Q: How can a small helical binder cover a site where exposed hydrophobic side chains and prolines lie beside charged groups? The target is a DUF551 domain-containing protein, or one domain of it, and the binder has 65 residues.

Target: MAEYINREDVLKCLEYNTIQKPSANDVVSATLRVAREKVEKLPVAQEGALLSFWRDPDKDPPKVETEVLILFETACGGYGITTAHYEDGTVLSEKSKFYWEEIFEWGTYDEEHDDYLIPKGWWEYRYFNPEDVYNNRVDSPVVGWMPLPPKEVVKK

Starting binder: MFKNLSEEEREKLEEFLKPLAVAVMRKYGVDPNGYYIDEETYDKDFDYIVDEIVERLYEFLKSQQ

Folding the sequences together gives this model.
Amino acid sequence: MAEYINREDVLKCLEYNTIQKPSANDVVSATLRVAREKVEKLPVAQEGALLSFWRDPDKDPPKVETEVLILFETACGGYGITTAHYEDGTVLSEKSKFYWEEIFEWGTYDEEHDDYLIPKGWWEYRYFNPEDVYNNRVDSPVVGWMPLPPKEVVKK
Amino acid sequence: MFKNLSEEEREKLEEFLKPLAVAVMRKYGVDPNGYYIDEETYDKDFDYIVDEIVERLYEFLKSQQ
Repeated sequence: MAEYINREDVLKCLEYNTIQKPSANDVVSATLRVAREKVEKLPVAQEGALLSFWRDPDKDPPKVETEVLILFETACGGYGITTAHYEDGTVLSEKSKFYWEEIFEWGTYDEEHDDYLIPKGWWEYRYFNPEDVYNNRVDSPVVGWMPLPPKEVVKK
Repeated sequence: MFKNLSEEEREKLEEFLKPLAVAVMRKYGVDPNGYYIDEETYDKDFDYIVDEIVERLYEFLKSQQ
């Protein structure tokens, strides 16, 4: 039983997994099974080696525009893990390597460059398909991050 | 630091690494072996793939120490 994850946390996990590919339903099911089982089983602080992987997002933030793994607090008292990039409020949308849908609605206008500054925060770069890509703000507190492992970790 | 882990420490490490592996798989387009046909078949193959990724992820994290 996913005894530690309520319905809202499950729906959030589903949302995180639906942006990859049209056939993501099978992946979503497996991902949610693992995520449900793990949110309440995060390593104890006394396991110092395990905790050393998480870097402090306030003291040692990653470089902006760099996708990393994050640890965030869920609304229901557990933890979640996803990929995100950090923005410090200084990057213009046209200079970003990410696509920023409708930045004019919520970015800060920079008159000098006639462009919008990307709001400070943590952002998931999500896909539903190649034509439907956007950034979702991570509204939950980000309490840790670590470098995103290279693609070779998931290859054979 | 990670050498000679007890069985309990190893189990805790694996429980810690599995959700990381899932997040990494999600980011990199998921299925290293191709497309899945159904959820039951995918669940079996996915668990096996996750275990292999956990080992590689552990070696990666160790190399960052």

A: It has to bury nonpolar surface while giving the charges partners. Binder helix 1 sets Leu20, Ala23 and Val24 against target Leu69, Ile81 and Met146, while binder Arg26 and Lys27 pair with target Glu124 and Glu67. Helix 2 meets the target's C-terminal stretch. All structures and binding effects here are computed predictions, not laboratory measurements. Each mutant is made from the template, the best binder so far.

Q: What does P32A/R56E do?

A: Predicted affinity decreases. Binder Arg56, in helix 2, hydrogen-bonds to the backbone of target Val153 and touches target Lys156, whereas loop Pro32 has no stable contact. Glutamate cannot donate that bond, a plausible cause, but the mutant's placement is uncertain.

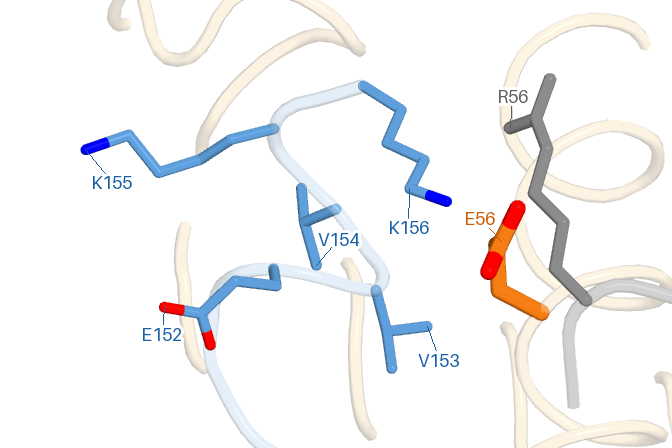
R56E, with the old side chain gray, the new one orange, and target residues including Val153 and Lys156 blue. The close-ups each come from a single predicted structure, whose polar contacts are dashed; the text counts only contacts that most of the models share.

Q: And K27Y/I37H?

A: It is far inferior by the score, with no reliable binding geometry. Tyrosine cannot reproduce binder Lys27's salt bridge to target Glu67, though the mutation at Ile37, a loop residue without steady contacts, may contribute.

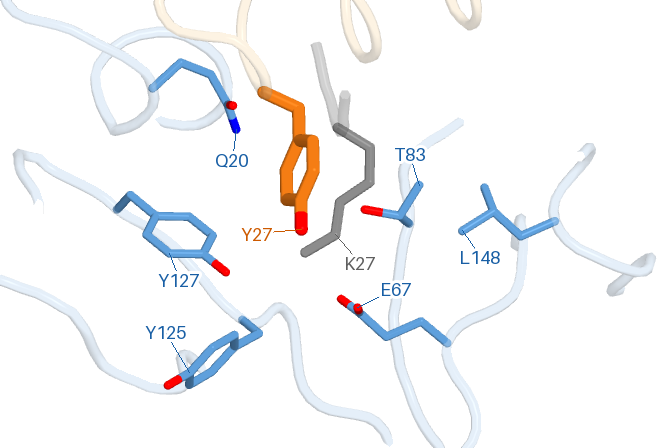
K27Y overlaid on the template's pose, near target Glu67 and Thr83.

Q: What about L20S/R56K?

A: Predicted affinity decreases sharply, and the mutant cannot be confidently placed. Binder Leu20 nestles against target Trp54, Ile81 and Met146, which small, polar serine probably covers poorly. Losing Arg56's guanidinium group may also matter.

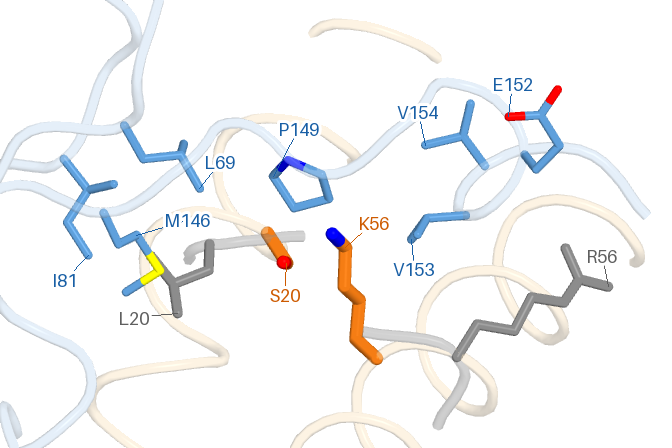
L20S/R56K overlaid on the template's pose, with target Ile81, Met146 and Val153.

Q: How does V24L/F60W fare?

A: Predicted affinity increases, making this the template. Binder Leu24 keeps target Leu69 and Pro149 but loses Val154. In helix 2, Trp60 retains target Pro149 and Pro150 and adds Val153 as the binder shifts. Larger nonpolar groups may fill the site better, though neither mutation is isolated.

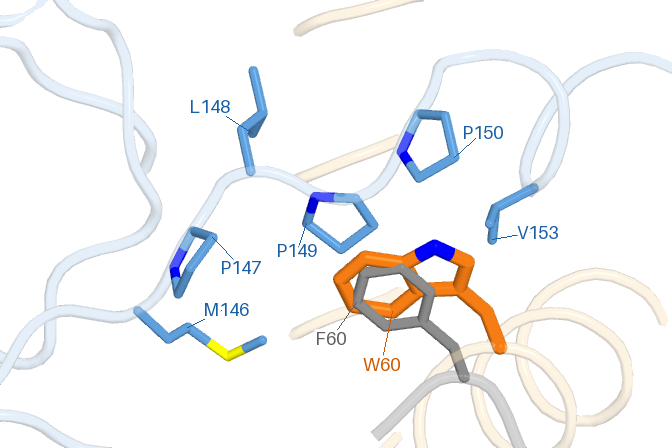
F60W beside target Pro149, Pro150 and Val153.

Q: What happens with R56F/W60M?

A: The mutant is far inferior by the score, and its pose is unresolved. Phenylalanine cannot make Arg56's hydrogen bonds to the target backbone at Val153 and Val154, and methionine lacks the broad ring that probably suits the target prolines.

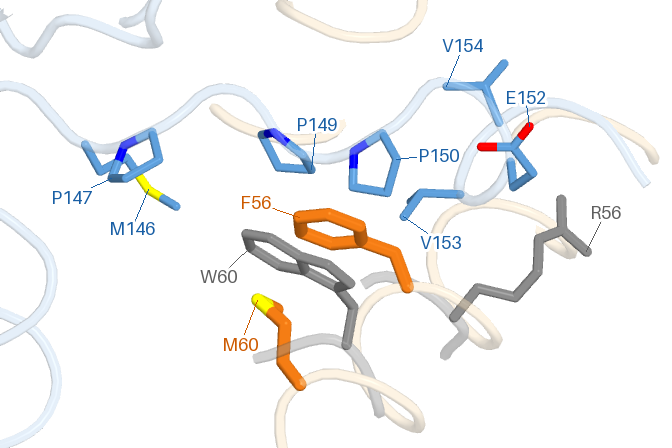
R56F/W60M overlaid on the template's pose, with target Pro149, Pro150 and Val153.

Q: And F16Y/Y28F, both in helix 1?

A: Predicted affinity is essentially unchanged, so the template stays. Binder Tyr16 keeps target Leu50 and adds a hydrogen bond to target Trp54. Binder Phe28 loses tyrosine's bond to target Pro149, but its backbone bonds to target Lys155 in a shifted pose. These changes may offset each other.

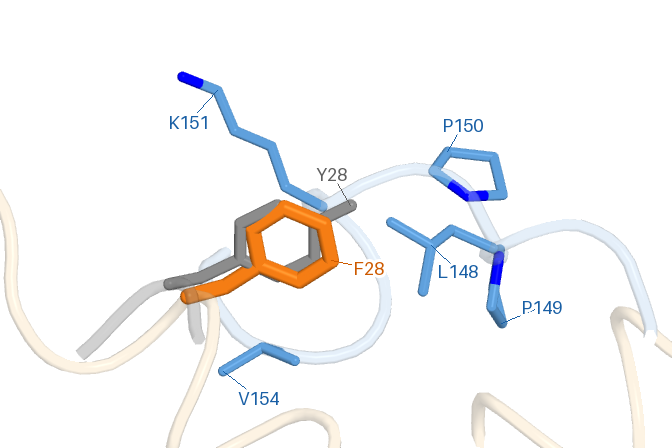
Y28F beside target Pro149, Lys151 and Val154.

Q: What does E15Y/Y28V give?

A: Predicted affinity decreases. Binder Tyr28 spans target Leu148 through Lys151 plus Val154, whereas valine reaches only Val154. Tyr15, in helix 1, merely grazes target Val34 and Ala35, and binder Arg26 loses its salt bridge, so the interface appears thinner.

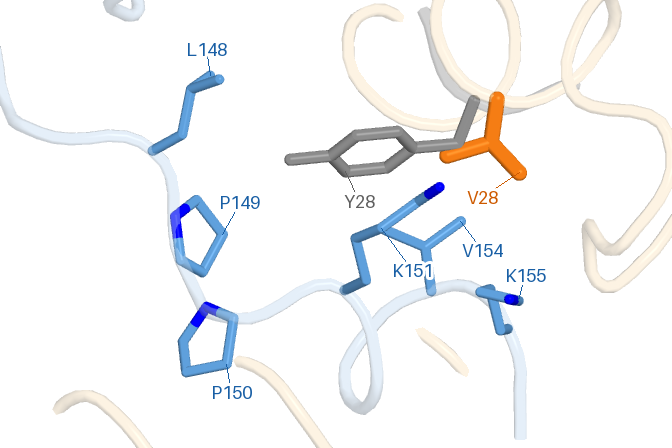
Y28V with target Leu148, Pro149 and Val154.

Q: How about Y42R/Q64L, in helix 2?

A: It is inferior by the score. Binder Tyr42 rests against target Lys21, while arginine only brushes target Ser23 and Ala24. Binder Leu64 gains target Phe53, apparently too little to offset contacts lost as the binder moves.

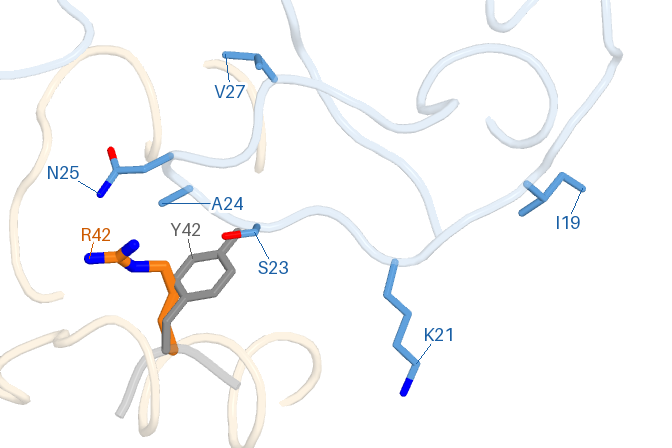
Y42R near target Lys21, Ser23 and Ala24.

Q: And L13V/F16Q, in helix 1?

A: This mutant is superior by the score and becomes the template. Binder Val13 keeps target Leu50. Binder Gln16 leaves that residue for target Leu51 and Phe53, hydrogen-bonding to the Leu51 backbone, and binder Leu17 gains the same pair. The repositioned helix may explain the gain.

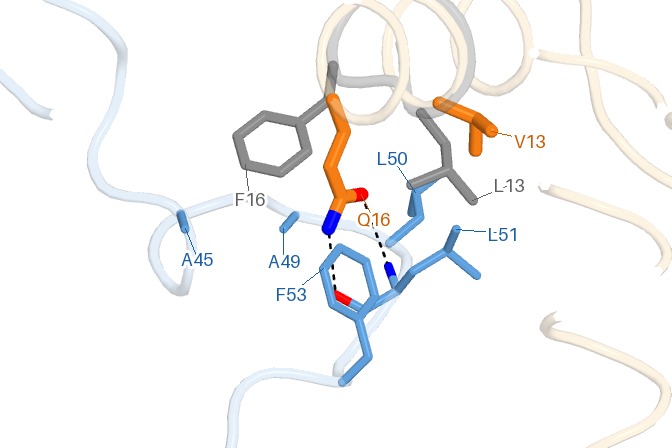
L13V/F16Q near target Leu50, Leu51 and Phe53, with the old binder overlaid on the new pose.

Q: What comes of A23S/Y28L?

A: A large decrease in predicted affinity. Binder Ala23 sits against target Ile81, whereas serine only skims target Thr83. Binder Leu28 keeps some nonpolar contacts but cannot hydrogen-bond to target Pro149. Helix 1 also loses target Leu50, so the damage may be distributed.

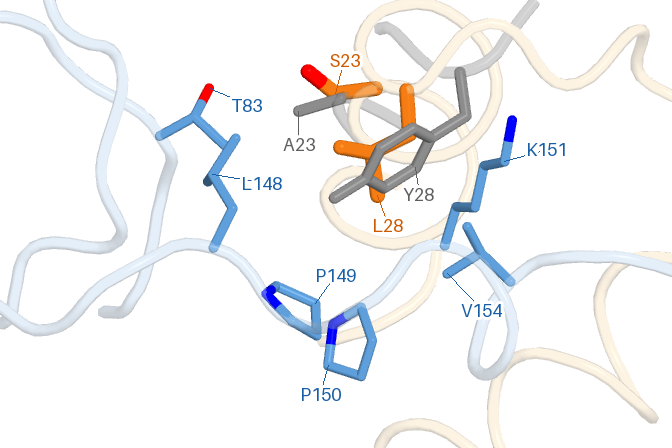
A23S/Y28L near target Thr83 and Pro149, with the old binder overlaid on the new pose.

Q: What about L20Y/R56F?

A: Predicted affinity decreases greatly, and no dependable pose emerges. Binder Leu20 lies among target Phe53, Leu69, Ile81 and Met146, where tyrosine's bulk and hydroxyl may fit badly. Arg56's hydrogen bonds are removed too.

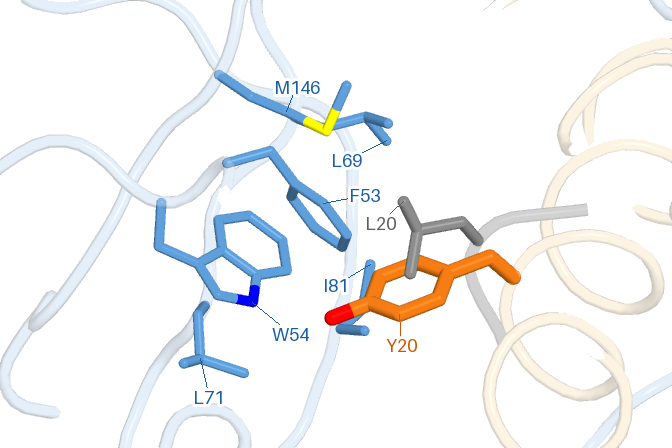
L20Y overlaid on the template's pose, among target Phe53, Leu69, Ile81 and Met146.

Q: And F46Y/L61A, in helix 2?

A: By the score, it is inferior. Binder Phe46 touches target Lys21 and Pro22, but tyrosine holds neither. Binder Ala61 meets target Leu51 in place of leucine's partner, Phe53. Either loss could be responsible.

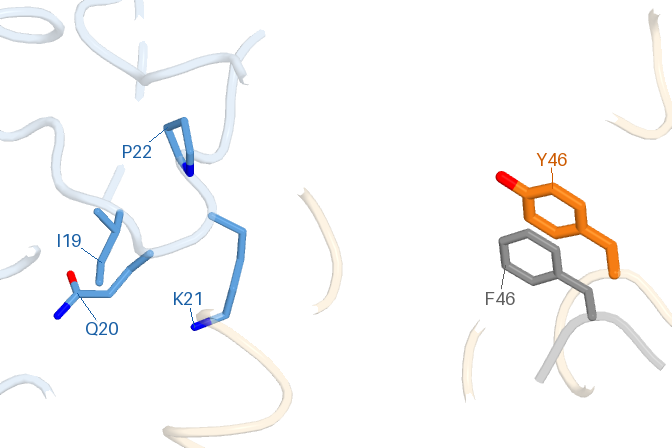
F46Y near target Lys21 and Pro22.

Q: How does L24V/E39W do?

A: Predicted affinity decreases steeply, leaving the placement uncertain. Valine shortens the binder's reach toward target Leu69 and Pro149, but the starting design accommodates it. Bulky Trp39, at a helix 2 position previously without steady contacts, may therefore share the blame.

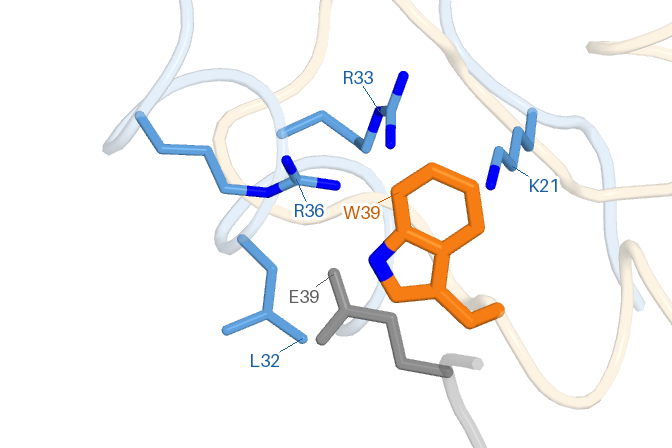
E39W overlaid on the template's pose, near target Lys21, Arg33 and Arg36.

Q: What does K27Q/F46Y do?

A: It is inferior by the score. Binder Gln27 hydrogen-bonds to target Thr83 but forfeits the salt bridge to target Glu67, and binder Tyr46 again lacks phenylalanine's contacts. Charge at 27 probably helps, though this pair cannot establish that.

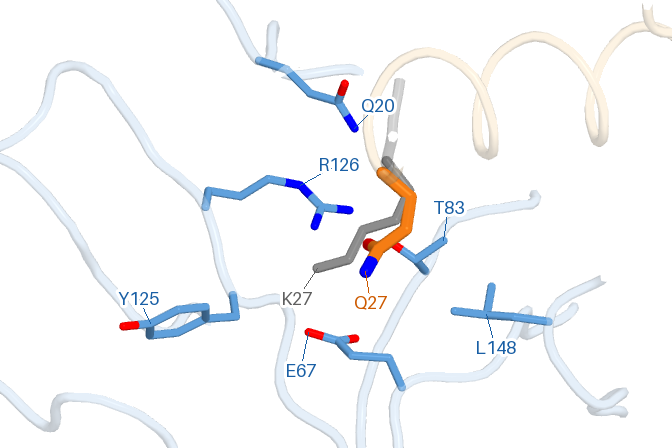
K27Q beside target Glu67, Thr83 and Leu148.

Q: And Y42R/I53T?

A: Predicted affinity holds about level, and the template is retained. Binder Arg42 gives up target Lys21 and Pro22, while Thr53, in helix 2, keeps target Val154 and adds Val153. Binder Leu20 also gains target Trp54, perhaps compensating.

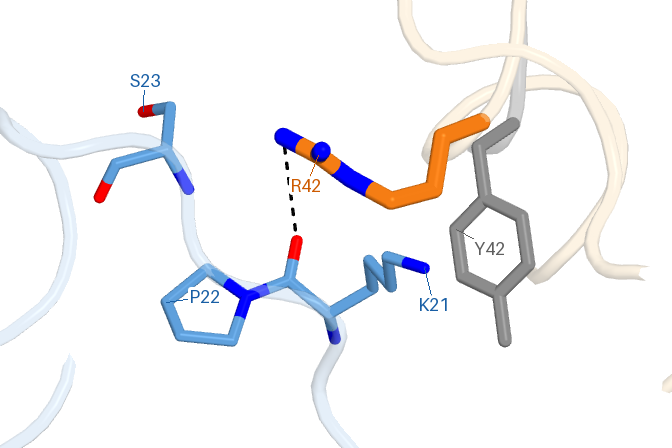
Y42R near target Lys21, Pro22 and Ser23.

Q: What about A23W/L61Y?

A: It is far inferior by the score. Binder Trp23 extends beyond target Ile81 to Leu69, Thr82 and Thr83, and binder Tyr61 adds target Met146. However, helix 1 loses contacts with target Leu50, Leu51 and Phe53, suggesting that the added bulk displaces it.

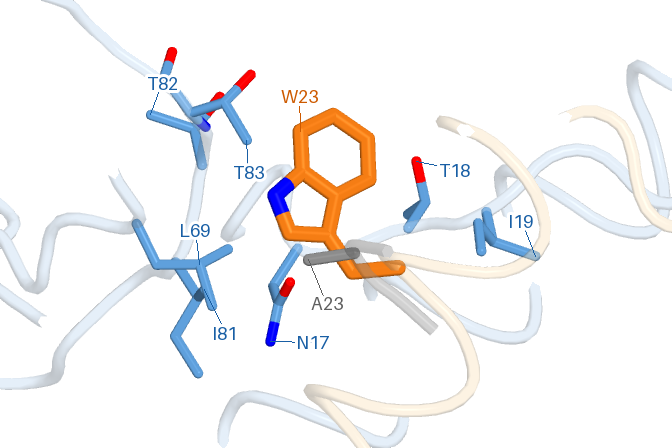
A23W among target Leu69, Ile81, Thr82 and Thr83.

Q: How does D31N/D43P fare?

A: Predicted affinity decreases. Binder Asp43 forms salt bridges with target Lys21 and Arg33; proline removes both and may distort helix 2. Binder loop position 31 has no lasting contact before or after.

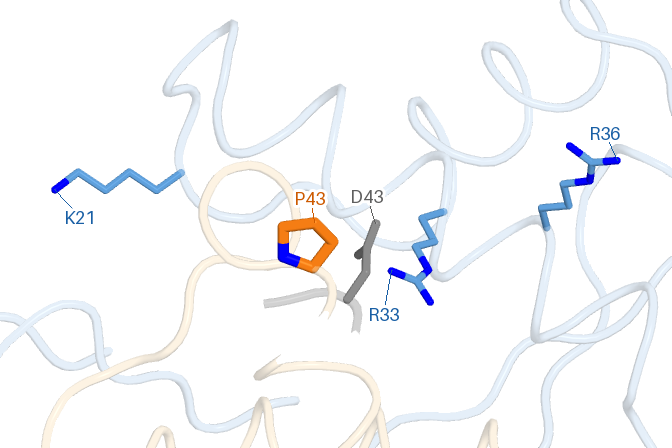
D43P near target Lys21, Arg33 and Arg36.

Q: And E7K/D31E?

A: Predicted affinity increases, and both mutations join the template. Binder position 7, in helix 1, has no steady contact either way, and Glu31 only grazes target Lys21. Binder Leu24 gains target Val154, while binder Tyr28 loses its bond to target Pro149. The contacts do not readily explain the gain.

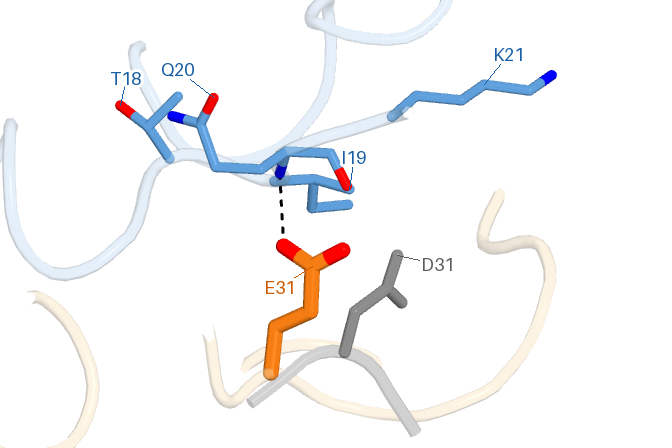
D31E near target Lys21, with the old binder overlaid on the new pose.

Q: What happens with M1R/I37W?

A: The mutant is inferior by the score. Neither loop position steadily touches the target, before or after. As the binder shifts, its Tyr28 regains the bond to target Pro149 and its Leu24 loses target Val154, leaving the cause unclear.

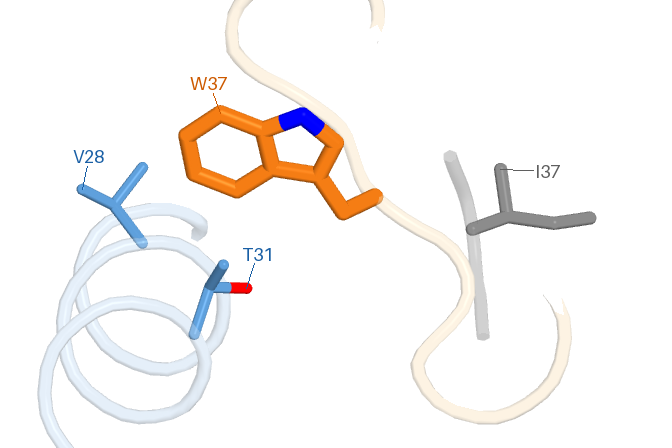
I37W near target Val28 and Thr31, with the old binder overlaid on the new pose.

Q: Which design is best overall?

A: The one carrying E7K/L13V/F16Q/V24L/D31E/F60W. It is far superior to the start by the score, and its interface is confidently predicted.

Final binder: MFKNLSKEEREKVEEQLKPLAVALMRKYGVEPNGYYIDEETYDKDFDYIVDEIVERLYEWLKSQQ

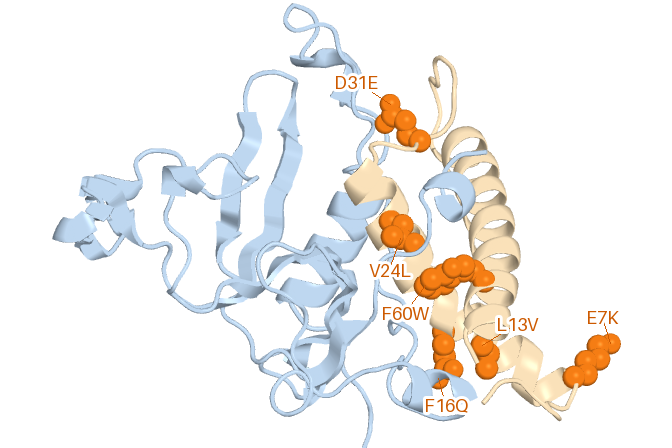
The final complex, with the target pale blue, the binder pale orange and side chains differing from the start as orange spheres.

Q: What does this target want from a binder?

A: Since the mutations come in pairs, individual preferences are inferences. The predictions favor a fitted nonpolar core: binder Leu20 and Leu24 around target Leu69, small Ala23 against target Ile81, and binder Ile53, Leu57 and Trp60 along the target's Pro149 to Val154 stretch. Binder Leu61 covers target Phe53, and an aromatic ring at binder position 28 meets target Lys151 and Val154.

Around that core, they favor positive side chains: binder Arg26 and Lys27 for target Glu124 and Glu67, and binder Arg56 for the backbone of target Val153. They disfavor mutants with serine or tyrosine at binder position 20, serine or tryptophan at 23, an aliphatic residue at 28, proline at 43 or tyrosine at 46, and those that replace Lys27 or Arg56.